# Shaping an antibody interface against tryptophanase

The starting design is an antibody Fv that sits along a helical stretch of tryptophanase from Mycobacteriaceae. Structures and outcomes here come from computation, and no affinity has been measured.

Target sequence: MASASMTKVTESQLAWELADRVGARLSHEDRTAVFVDLGCGDFLSAIHRILHIVVQNQHRLPAMSLERLHIWSRIYGREPEYAPLLARVKKAPPR

Starting design: VH: QVQLKQSGPGLVQPSQSLSITCTVSGFSLTDYVIHWVRQSPGKGLEWLGVIYALGYTFYNTPFTSRLSINKDNSKSQVFFKMNSLQSNDTAIYYCARENLYSGTFLEYWGQGTLVTVSA VL: DILLTQSPVILSVSPGERVSFSCRASQSIGSNLHWYQQRTNGSPRLLIKYAKTLASGIPSRFSGSGSGTDFTLSINSVESEDIADYYCQQSYIIPYTFGAGTKLELK

A model of the two together, with the target as the first chain:
Amino acid sequence: MASASMTKVTESQLAWELADRVGARLSHEDRTAVFVDLGCGDFLSAIHRILHIVVQNQHRLPAMSLERLHIWSRIYGREPEYAPLLARVKKAPPR
Amino acid sequence: QVQLKQSGPGLVQPSQSLSITCTVSGFSLTDYVIHWVRQSPGKGLEWLGVIYALGYTFYNTPFTSRLSINKDNSKSQVFFKMNSLQSNDTAIYYCARENLYSGTFLEYWGQGTLVTVSA
Amino acid sequence: DILLTQSPVILSVSPGERVSFSCRASQSIGSNLHWYQQRTNGSPRLLIKYAKTLASGIPSRFSGSGSGTDFTLSINSVESEDIADYYCQQSYIIPYTFGAGTKLELK
Repeated sequence: MASASMTKVTESQLAWELADRVGARLSHEDRTAVFVDLGCGDFLSAIHRILHIVVQNQHRLPAMSLERLHIWSRIYGREPEYAPLLARVKKAPPR
Repeated sequence: QVQLKQSGPGLVQPSQSLSITCTVSGFSLTDYVIHWVRQSPGKGLEWLGVIYALGYTFYNTPFTSRLSINKDNSKSQVFFKMNSLQSNDTAIYYCARENLYSGTFLEYWGQGTLVTVSA
Repeated sequence: DILLTQSPVILSVSPGERVSFSCRASQSIGSNLHWYQQRTNGSPRLLIKYAKTLASGIPSRFSGSGSGTDFTLSINSVESEDIADYYCQQSYIIPYTFGAGTKLELK
């Protein structure tokens, strides 16, 4: 399944990945707000906004994105704040 | 029942490599995270690194140049390899399981592998 | 790296006594602090997860408390089988780190 990856999970890479994966499902207003965050380099703000939208609208994320979010939370010290929110994110079925 | 069984003890010459296999049962490596921790008289319990369910790896800074963790999901095996061992690498090495989605605690541990680096 | 300082180094108690183990973190780690027991020749055994939640199969005489930087493990009535080393571990941020341990022994 997974290759032995040496790629680190950075906050900016994760923010852009999430925006790409959910972009078509966002309203115009939400998409604008997300891309303003990204354009300003406010990557935590973008991740925060996307996660709340995903939970509110019950969007599903791929298993890869969820694992990367959990890794991010451990690298950036976000686990206590975001673990409850991440537990509410629905996982997309495998292809 | 969950088990992590490690390959047996090793005597290693200085500057040589250590290989430990952690064979798991009662769960799938596609769903769980495996950490490596060692215990020595000089430094106590020391976190070495981790391999995540999809294969992402992270190593503690002192070990990044000489530690490699890999796995084979179909064989339920995690492979720990560390190069350039010295006497202060003498320790008991453990593999331990984390459930990515249930929490960050290390609930199940292997029996440990005593590794002695000769002088 | 987050430093975990455990005190005291050794606890000597009589059976039936209450005992407490201290762990202090060098920065706030919320509740991302876990406690392990290690008997002679054994592997670490998870006792308490997330500062205060008993792990599966752990007797109710064990309890945990604290958040932020100061954490406590307690045994309300020590039994002979509790003779072991006790370690705290933080999972707030990678790399995970452990305290140096507290040895529990009987008088």

Binder residues are marked HC (heavy chain) or LC (light chain), and unmarked residues belong to the target. Numbering is sequential along each chain.

CDR-H2 lies against Met64, Glu67, Arg68, Ile71, Arg74 and Ile75. CDR-H3 meets Leu66, Glu67, His70 and Glu79, and its HC Glu98 forms a salt bridge with Arg74. The light chain covers the far end of the site, from Arg74 to Pro80.

Each mutant is made from, and compared with, the best design so far, called the reference.

## 1. HC L54Y + T104E

Is this mutant predicted to bind more tightly or more loosely than the reference? Far more loosely, so the starting design stays. In the reference, HC Leu54 (CDR-H2) rests against Met64 and Glu67, and HC Thr104 (CDR-H3) against Glu79. The mutant has no reliable pose. A glutamate beside Glu79 could cause repulsion, but the replacements cannot be judged separately.

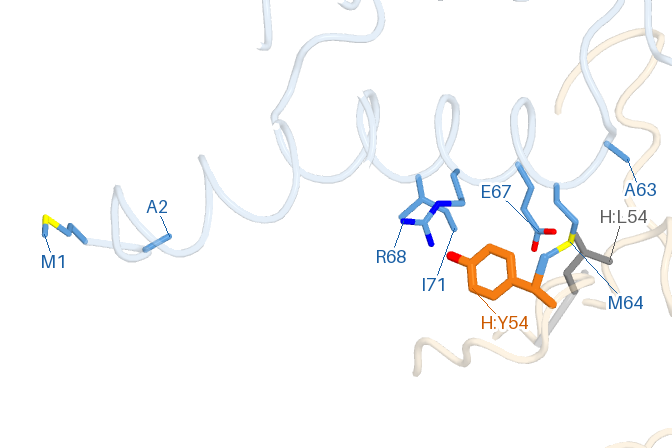
HC L54Y near Ala63, Met64 and Glu67, with the old side chain gray, the new one orange and target residues blue. Here and below, any dashes link polar atoms that lie close in one sampled model; some don't hold up in repeat predictions, and the text doesn't count them.

## 2. HC Y52T + Y59R

Is this CDR-H2 pair bad news for predicted binding? Yes, it suffers greatly, and the pair is dropped. HC Tyr52 spans Glu67, Ile71 and Arg74, whereas HC Tyr59 has no lasting contact. The mutant cannot be placed with confidence. Threonine may be too short to cover the ring's footprint, though the arginine could also contribute.

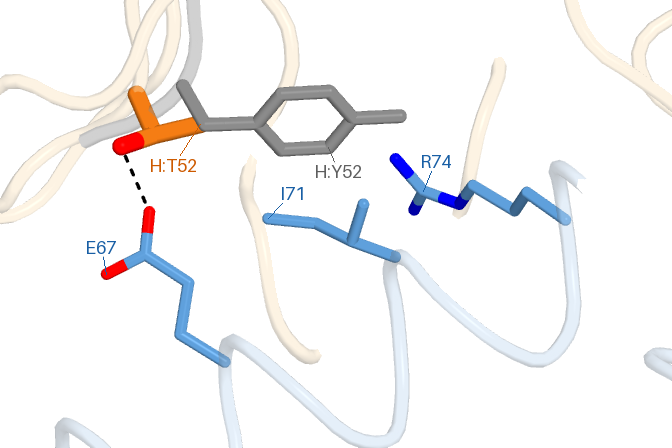
HC Y52T with Glu67, Ile71 and Arg74.

## 3. LC Y92H

Does this mutant retain less predicted affinity than the reference? Yes, far less, so tyrosine stays. LC Tyr92 in CDR-L3 lies against Gly77 and Pro80 and hydrogen-bonds to the Gly77 backbone. With histidine, no dependable pose emerges. The smaller, more polar ring probably cannot supply the same reach and packing.

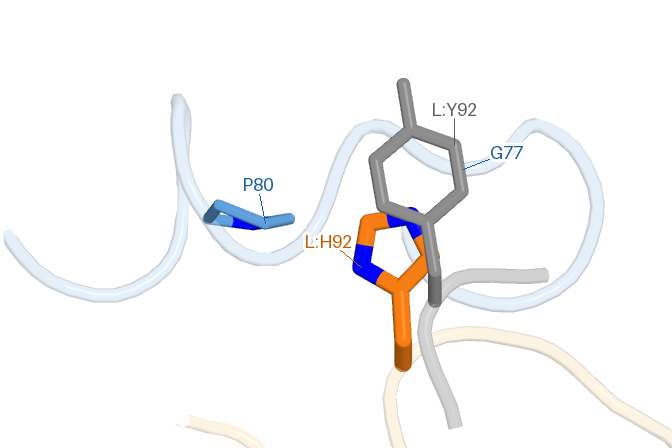
LC Y92H with Gly77 and Pro80.

## 4. HC F58N

Is this mutant expected to outperform the reference at binding? Yes, and it becomes the new reference. HC Phe58 in CDR-H2 packs against Ile71 and Ile75, which asparagine only grazes. The contacts do not explain the gain, since hydrophobic packing is lost. Perhaps the smaller side chain lets its neighbors settle more comfortably.

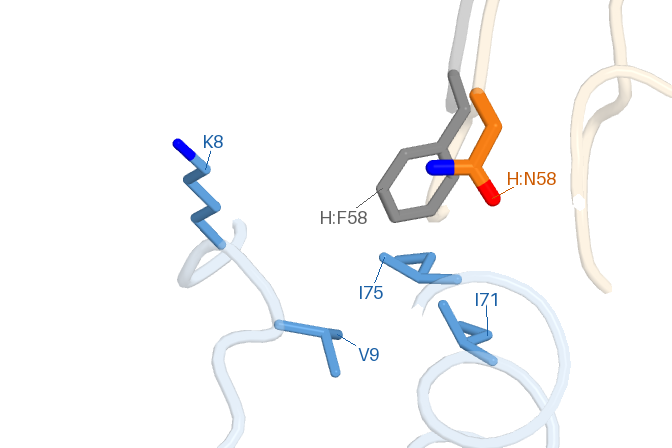
HC F58N with Lys8, Val9, Ile71 and Ile75.

## 5. HC G55L + L100T

Does this pair make a better predicted binder? No, a much worse one, and it is set aside. HC Leu55 in CDR-H2, like the glycine before it, only brushes the target. In CDR-H3, HC Thr100 gives up the leucine's packing on Glu67 and His70. CDR-H2 gains contacts with Ala63 and Met64, but HC Tyr56 loses its hydrogen bond to Arg68 and HC Tyr101 leaves Leu66. Weaker CDR-H3 packing is a plausible, unisolated cause.

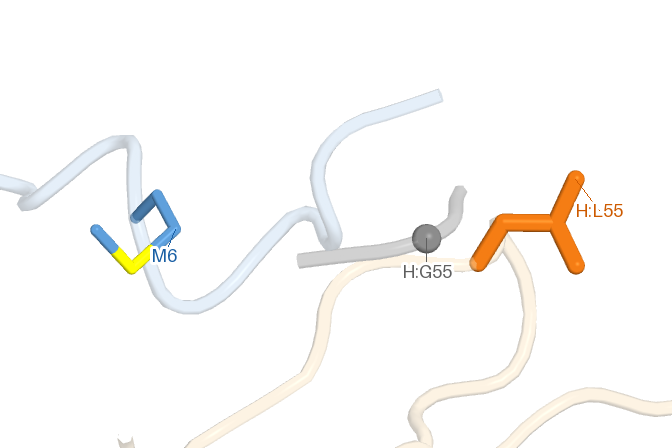
HC G55L with Met6.

## 6. HC Y52M + G55I

Is predicted binding increased, decreased or unchanged? Greatly decreased, so the reference stands. HC Met52 keeps the tyrosine's partners, while HC Ile55 packs against Ala4 and Met64 and adds backbone hydrogen bonds to Ala4 and Glu67. However, the pose shifts: HC Leu100 leaves Glu67, and HC Tyr101 leaves Leu66 and His70. The CDR-H2 gains seem to come at the expense of CDR-H3.

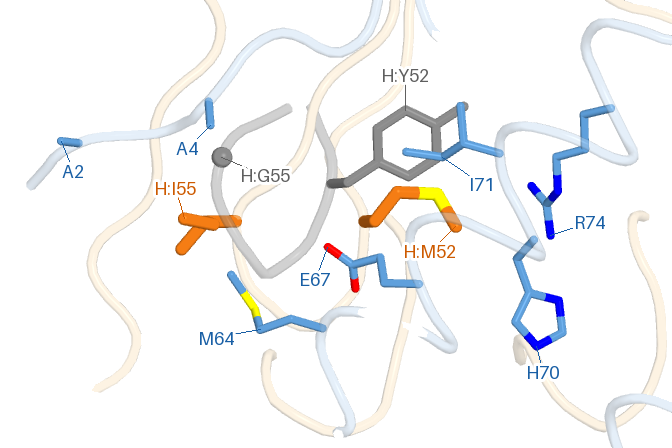
HC Y52M + G55I with Ala4, Met64, Glu67, Ile71 and Arg74.

## 7. HC L100I + T104S

Does this CDR-H3 pair tighten or loosen modelled binding? It tightens it, and both replacements are carried forward. HC Ile100 packs against His70 and Arg74, where leucine met Glu67 and His70. HC Ser104 hydrogen-bonds to Glu79, which threonine simply rested against, and LC Tyr96 now packs against Arg74. A hydroxyl suits the carboxylate, and isoleucine may fit the nonpolar stem of Arg74, but neither can take sole credit.

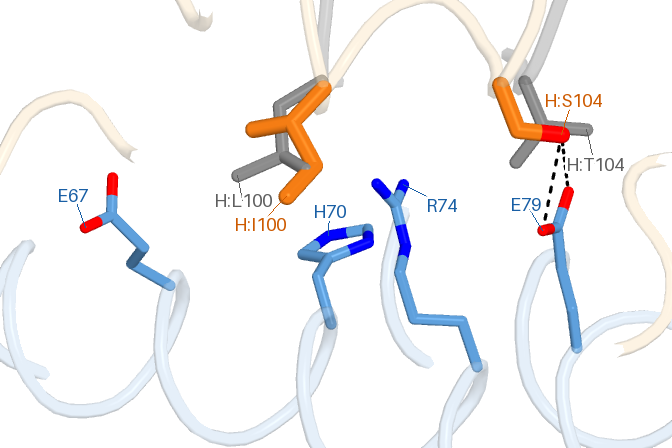
HC L100I + T104S with Glu67, His70, Arg74 and Glu79.

## 8. HC L54F

Does this replacement spell trouble for predicted binding? No, binding rises, and the mutant becomes the reference. HC Phe54 keeps the leucine's packing against Met64 and Glu67 and the backbone hydrogen bond to Glu67, and it also reaches Ala63. The broader ring probably covers more of this nonpolar patch. The similar tyrosine in mutant 1 came with HC T104E, so that result does not rule out a ring here.

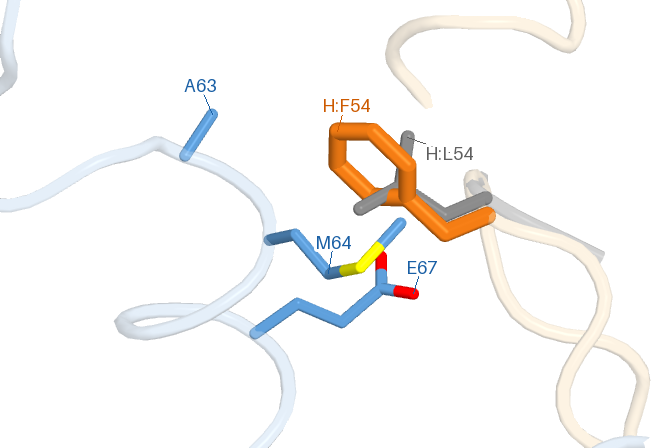
HC L54F with Ala63, Met64 and Glu67.

## 9. HC I100T

Does this mutant hold less predicted affinity than the reference? Yes, much less, so isoleucine is kept. HC Ile100 packs against His70 and Arg74, but threonine only skims His70. HC Ser104 gains a hydrogen bond to Arg74, yet HC Tyr52 leaves Arg74, LC Ile93 leaves Ile75, and LC Asn32 loses its bond to Glu79. Both side chains are β-branched, so size and hydrophobicity likely make the difference.

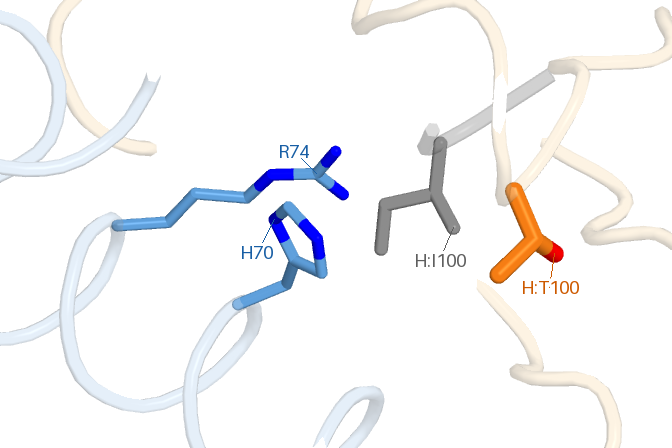
HC I100T with His70 and Arg74.

## 10. HC Y101V + LC S91A

Is this mutant expected to outbind the reference? No, it underperforms and is dropped. HC Tyr101 in CDR-H3 lies against Leu66 and His70 and hydrogen-bonds to the Ala63 backbone, while valine hardly reaches His70. LC position 91 in CDR-L3 grazes Glu79 as either serine or alanine, and LC Tyr96 stops packing against Arg74. Losing the long aromatic side chain is the likelier cause, though it is not tested alone.

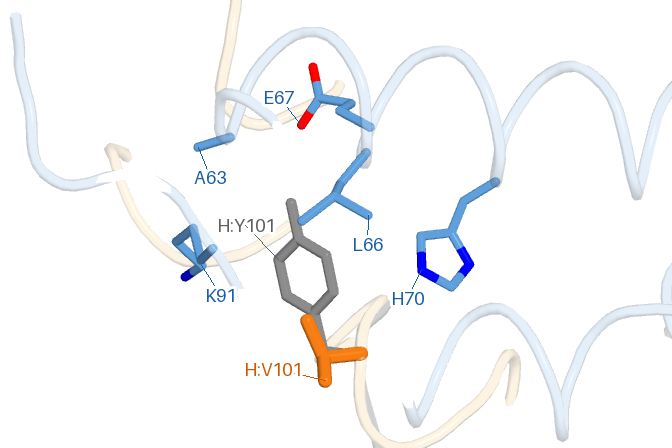
HC Y101V with Ala63, Leu66, Glu67 and His70.

## 11. HC Y52W + LC Y92H

Do these ring swaps make a better predicted binder? No, a worse one, and both tyrosines stay. HC Trp52 keeps Glu67 and Ile71 but loses Arg74. LC His92 packs against Gly77 and Pro80 without the tyrosine's hydrogen bond. HC Ile100 gains Glu67, while LC Ile93 leaves Ile75 and LC Tyr96 stops packing against Arg74. Histidine alone scores poorly in mutant 3, so tryptophan's share is uncertain.

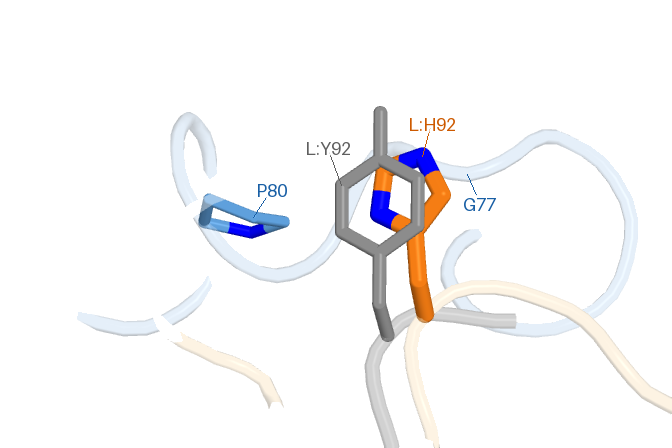
LC Y92H with Gly77 and Pro80.

## 12. LC I93L

Does predicted binding go up, go down or stay level? It stays about level, and the reference is kept. In CDR-L3, LC Ile93 contacts Ile75 and Gly77, while leucine contacts Tyr76 and Gly77. HC Tyr101 also slips off Leu66. The position seems to accept either hydrophobic shape, with one neighbor traded for another.

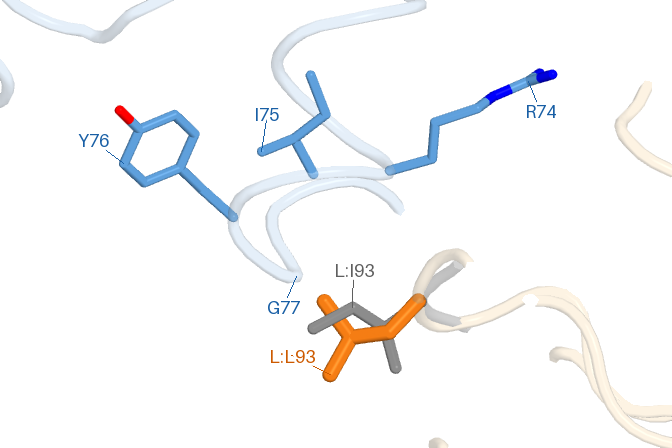
LC I93L with Ile75, Tyr76 and Gly77.

## 13. LC Y92N + Y96Q

Is this CDR-L3 mutant a tighter or a looser predicted binder? A far looser one, so it goes no further. LC Asn92 keeps Pro80 but loses Gly77. LC Gln96 makes no stable contact, where tyrosine both packs against and hydrogen-bonds to Arg74. HC Tyr52 also leaves Arg74, LC Ile93 leaves Ile75, and LC Tyr50 loses its bond to Glu79. Amides can form hydrogen bonds, but apparently lack the reach and flat surface needed here.

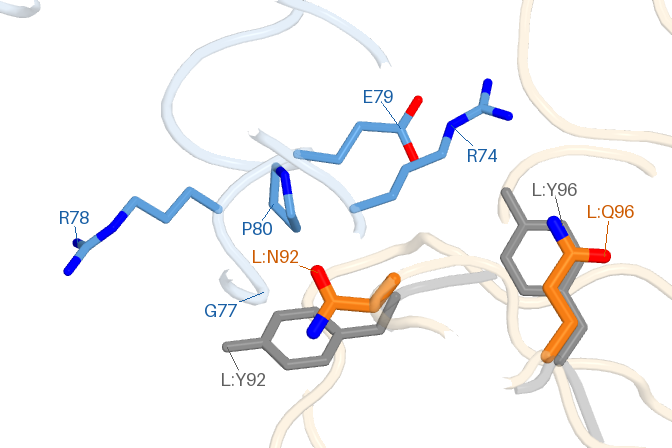
LC Y92N + Y96Q with Arg74, Gly77, Glu79 and Pro80.

## 14. HC F54L + N58F

Is restoring these starting residues bad for predicted binding? Yes, very, and the reference is unchanged. HC Leu54 loses Ala63, while HC Phe58 regains Ile71 and Ile75. Meanwhile, HC Tyr52 and LC Tyr96 stop packing against Arg74, and LC Ile94 leaves Ile75. This agrees with mutants 4 and 8, and hints that a ring at HC 58 unsettles the packing nearby.

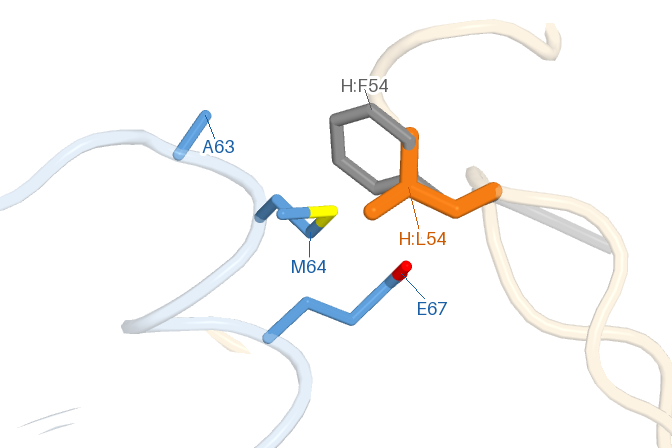
HC F54L with Ala63, Met64 and Glu67.

## 15. HC Y101F + LC Y50R

Does this mutant keep less predicted affinity than the reference? Yes, it keeps less and is set aside. HC Phe101 packs against Leu66, Glu67 and His70 but lacks a hydroxyl for the Ala63 backbone. In CDR-L2, LC Arg50 loses the tyrosine's hydrogen bond to Glu79 and forms no salt bridge in its place. HC Ser104 switches from Glu79 to Arg74. Either replacement could be responsible, and opposite charges alone do not ensure pairing.

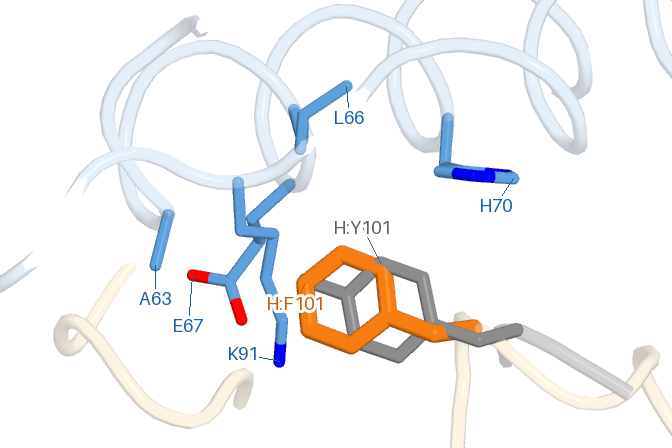
HC Y101F with Ala63, Leu66, Glu67 and His70.

## 16. HC Y56L

Is this mutant expected to bind better than the reference? No, they perform about alike, and tyrosine stays. HC Tyr56 in CDR-H2 packs against Met6, Arg68 and Ile71 and hydrogen-bonds to Arg68. Leucine keeps only Ile71, and HC Tyr101 loses Leu66. The lost contacts apparently contribute little, or are offset in ways the contacts do not show.

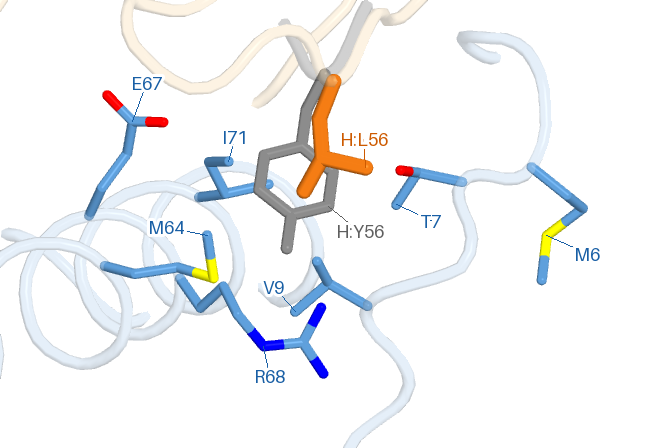
HC Y56L with Met6, Arg68 and Ile71.

## 17. HC G55W

Does this replacement make a better predicted binder? No, it is much the same, so glycine remains. HC Gly55 lightly brushes Met6 and Glu67, and tryptophan finds no consistent partner, although HC Tyr56 gains Val9. The large ring probably points away from the interface, where it neither helps nor hinders.

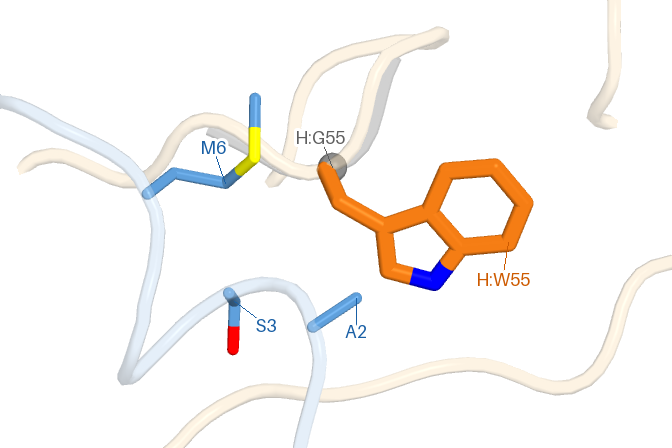
HC G55W with Ala2, Ser3 and Met6.

## 18. HC I100Q

Does predicted binding increase, decrease or hold steady? It decreases, and isoleucine is retained. HC Gln100 keeps none of the isoleucine's packing against His70 and Arg74, and LC Ile94 leaves Ile75. New contacts from HC Tyr56 to Glu67 and from HC Thr57 to Ser3 do not compensate. As with threonine, a polar side chain seems poorly suited to this spot.

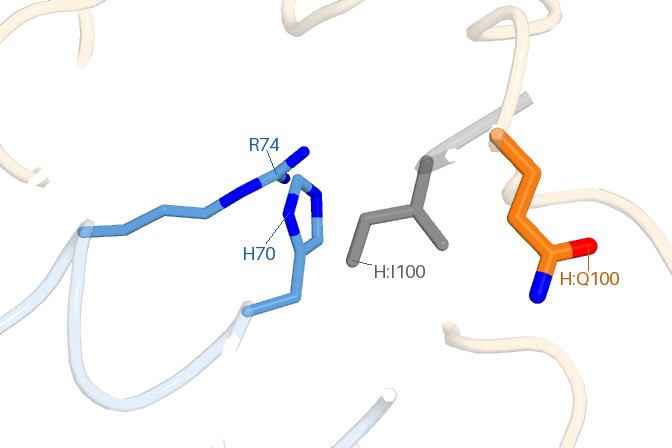
HC I100Q with His70 and Arg74.

## The resulting design and what the target wants

The best design is mutant 8, which carries HC L54F + F58N + L100I + T104S and the original light chain. It has a confidently modelled interface and is predicted to bind far better than the start.

Final design: VH: QVQLKQSGPGLVQPSQSLSITCTVSGFSLTDYVIHWVRQSPGKGLEWLGVIYAFGYTNYNTPFTSRLSINKDNSKSQVFFKMNSLQSNDTAIYYCARENIYSGSFLEYWGQGTLVTVSA VL: DILLTQSPVILSVSPGERVSFSCRASQSIGSNLHWYQQRTNGSPRLLIKYAKTLASGIPSRFSGSGSGTDFTLSINSVESEDIADYYCQQSYIIPYTFGAGTKLELK

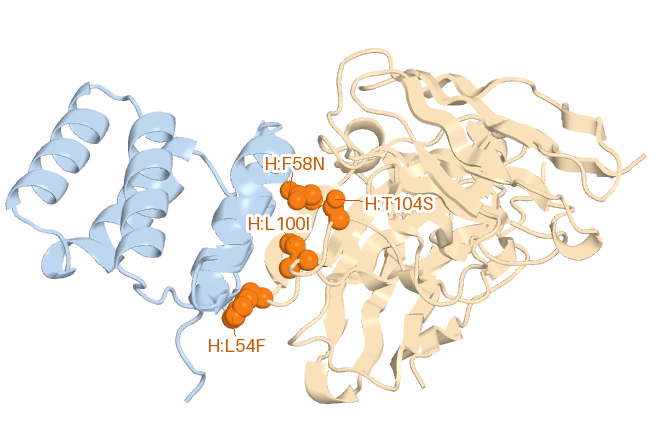
The final complex, with the target pale blue, the binder pale orange and side chains that differ from the start as orange spheres.

The predictions favor a binder that surrounds Arg74, using the salt bridge from HC Glu98, the rings of HC Tyr52 and LC Tyr96, and the backbone of LC Ile94. Beside His70 and Arg74, they favor a hydrophobic residue at HC 100, with isoleucine ahead of threonine and glutamine.

At one end of the site, the preferred arrangement has HC Phe54 covering Ala63 and Met64, with HC Tyr101 against Leu66 and His70. At the other, LC Tyr92 meets Gly77 and Pro80, while neutral hydrogen-bond donors at HC Ser104, LC Asn32 and LC Tyr50 serve Glu79. Asparagine is favored over phenylalanine at HC 58, and there is some freedom at HC 55, HC 56 and LC 93.

The predictions argue against polar residues at HC 100 and smaller ones at LC 92. On the weaker evidence of paired replacements, they also discourage changing the tyrosines at HC 52, HC 101 and LC 96, placing charged residues beside Glu79, and adding CDR-H2 contacts that pull CDR-H3 off the helix.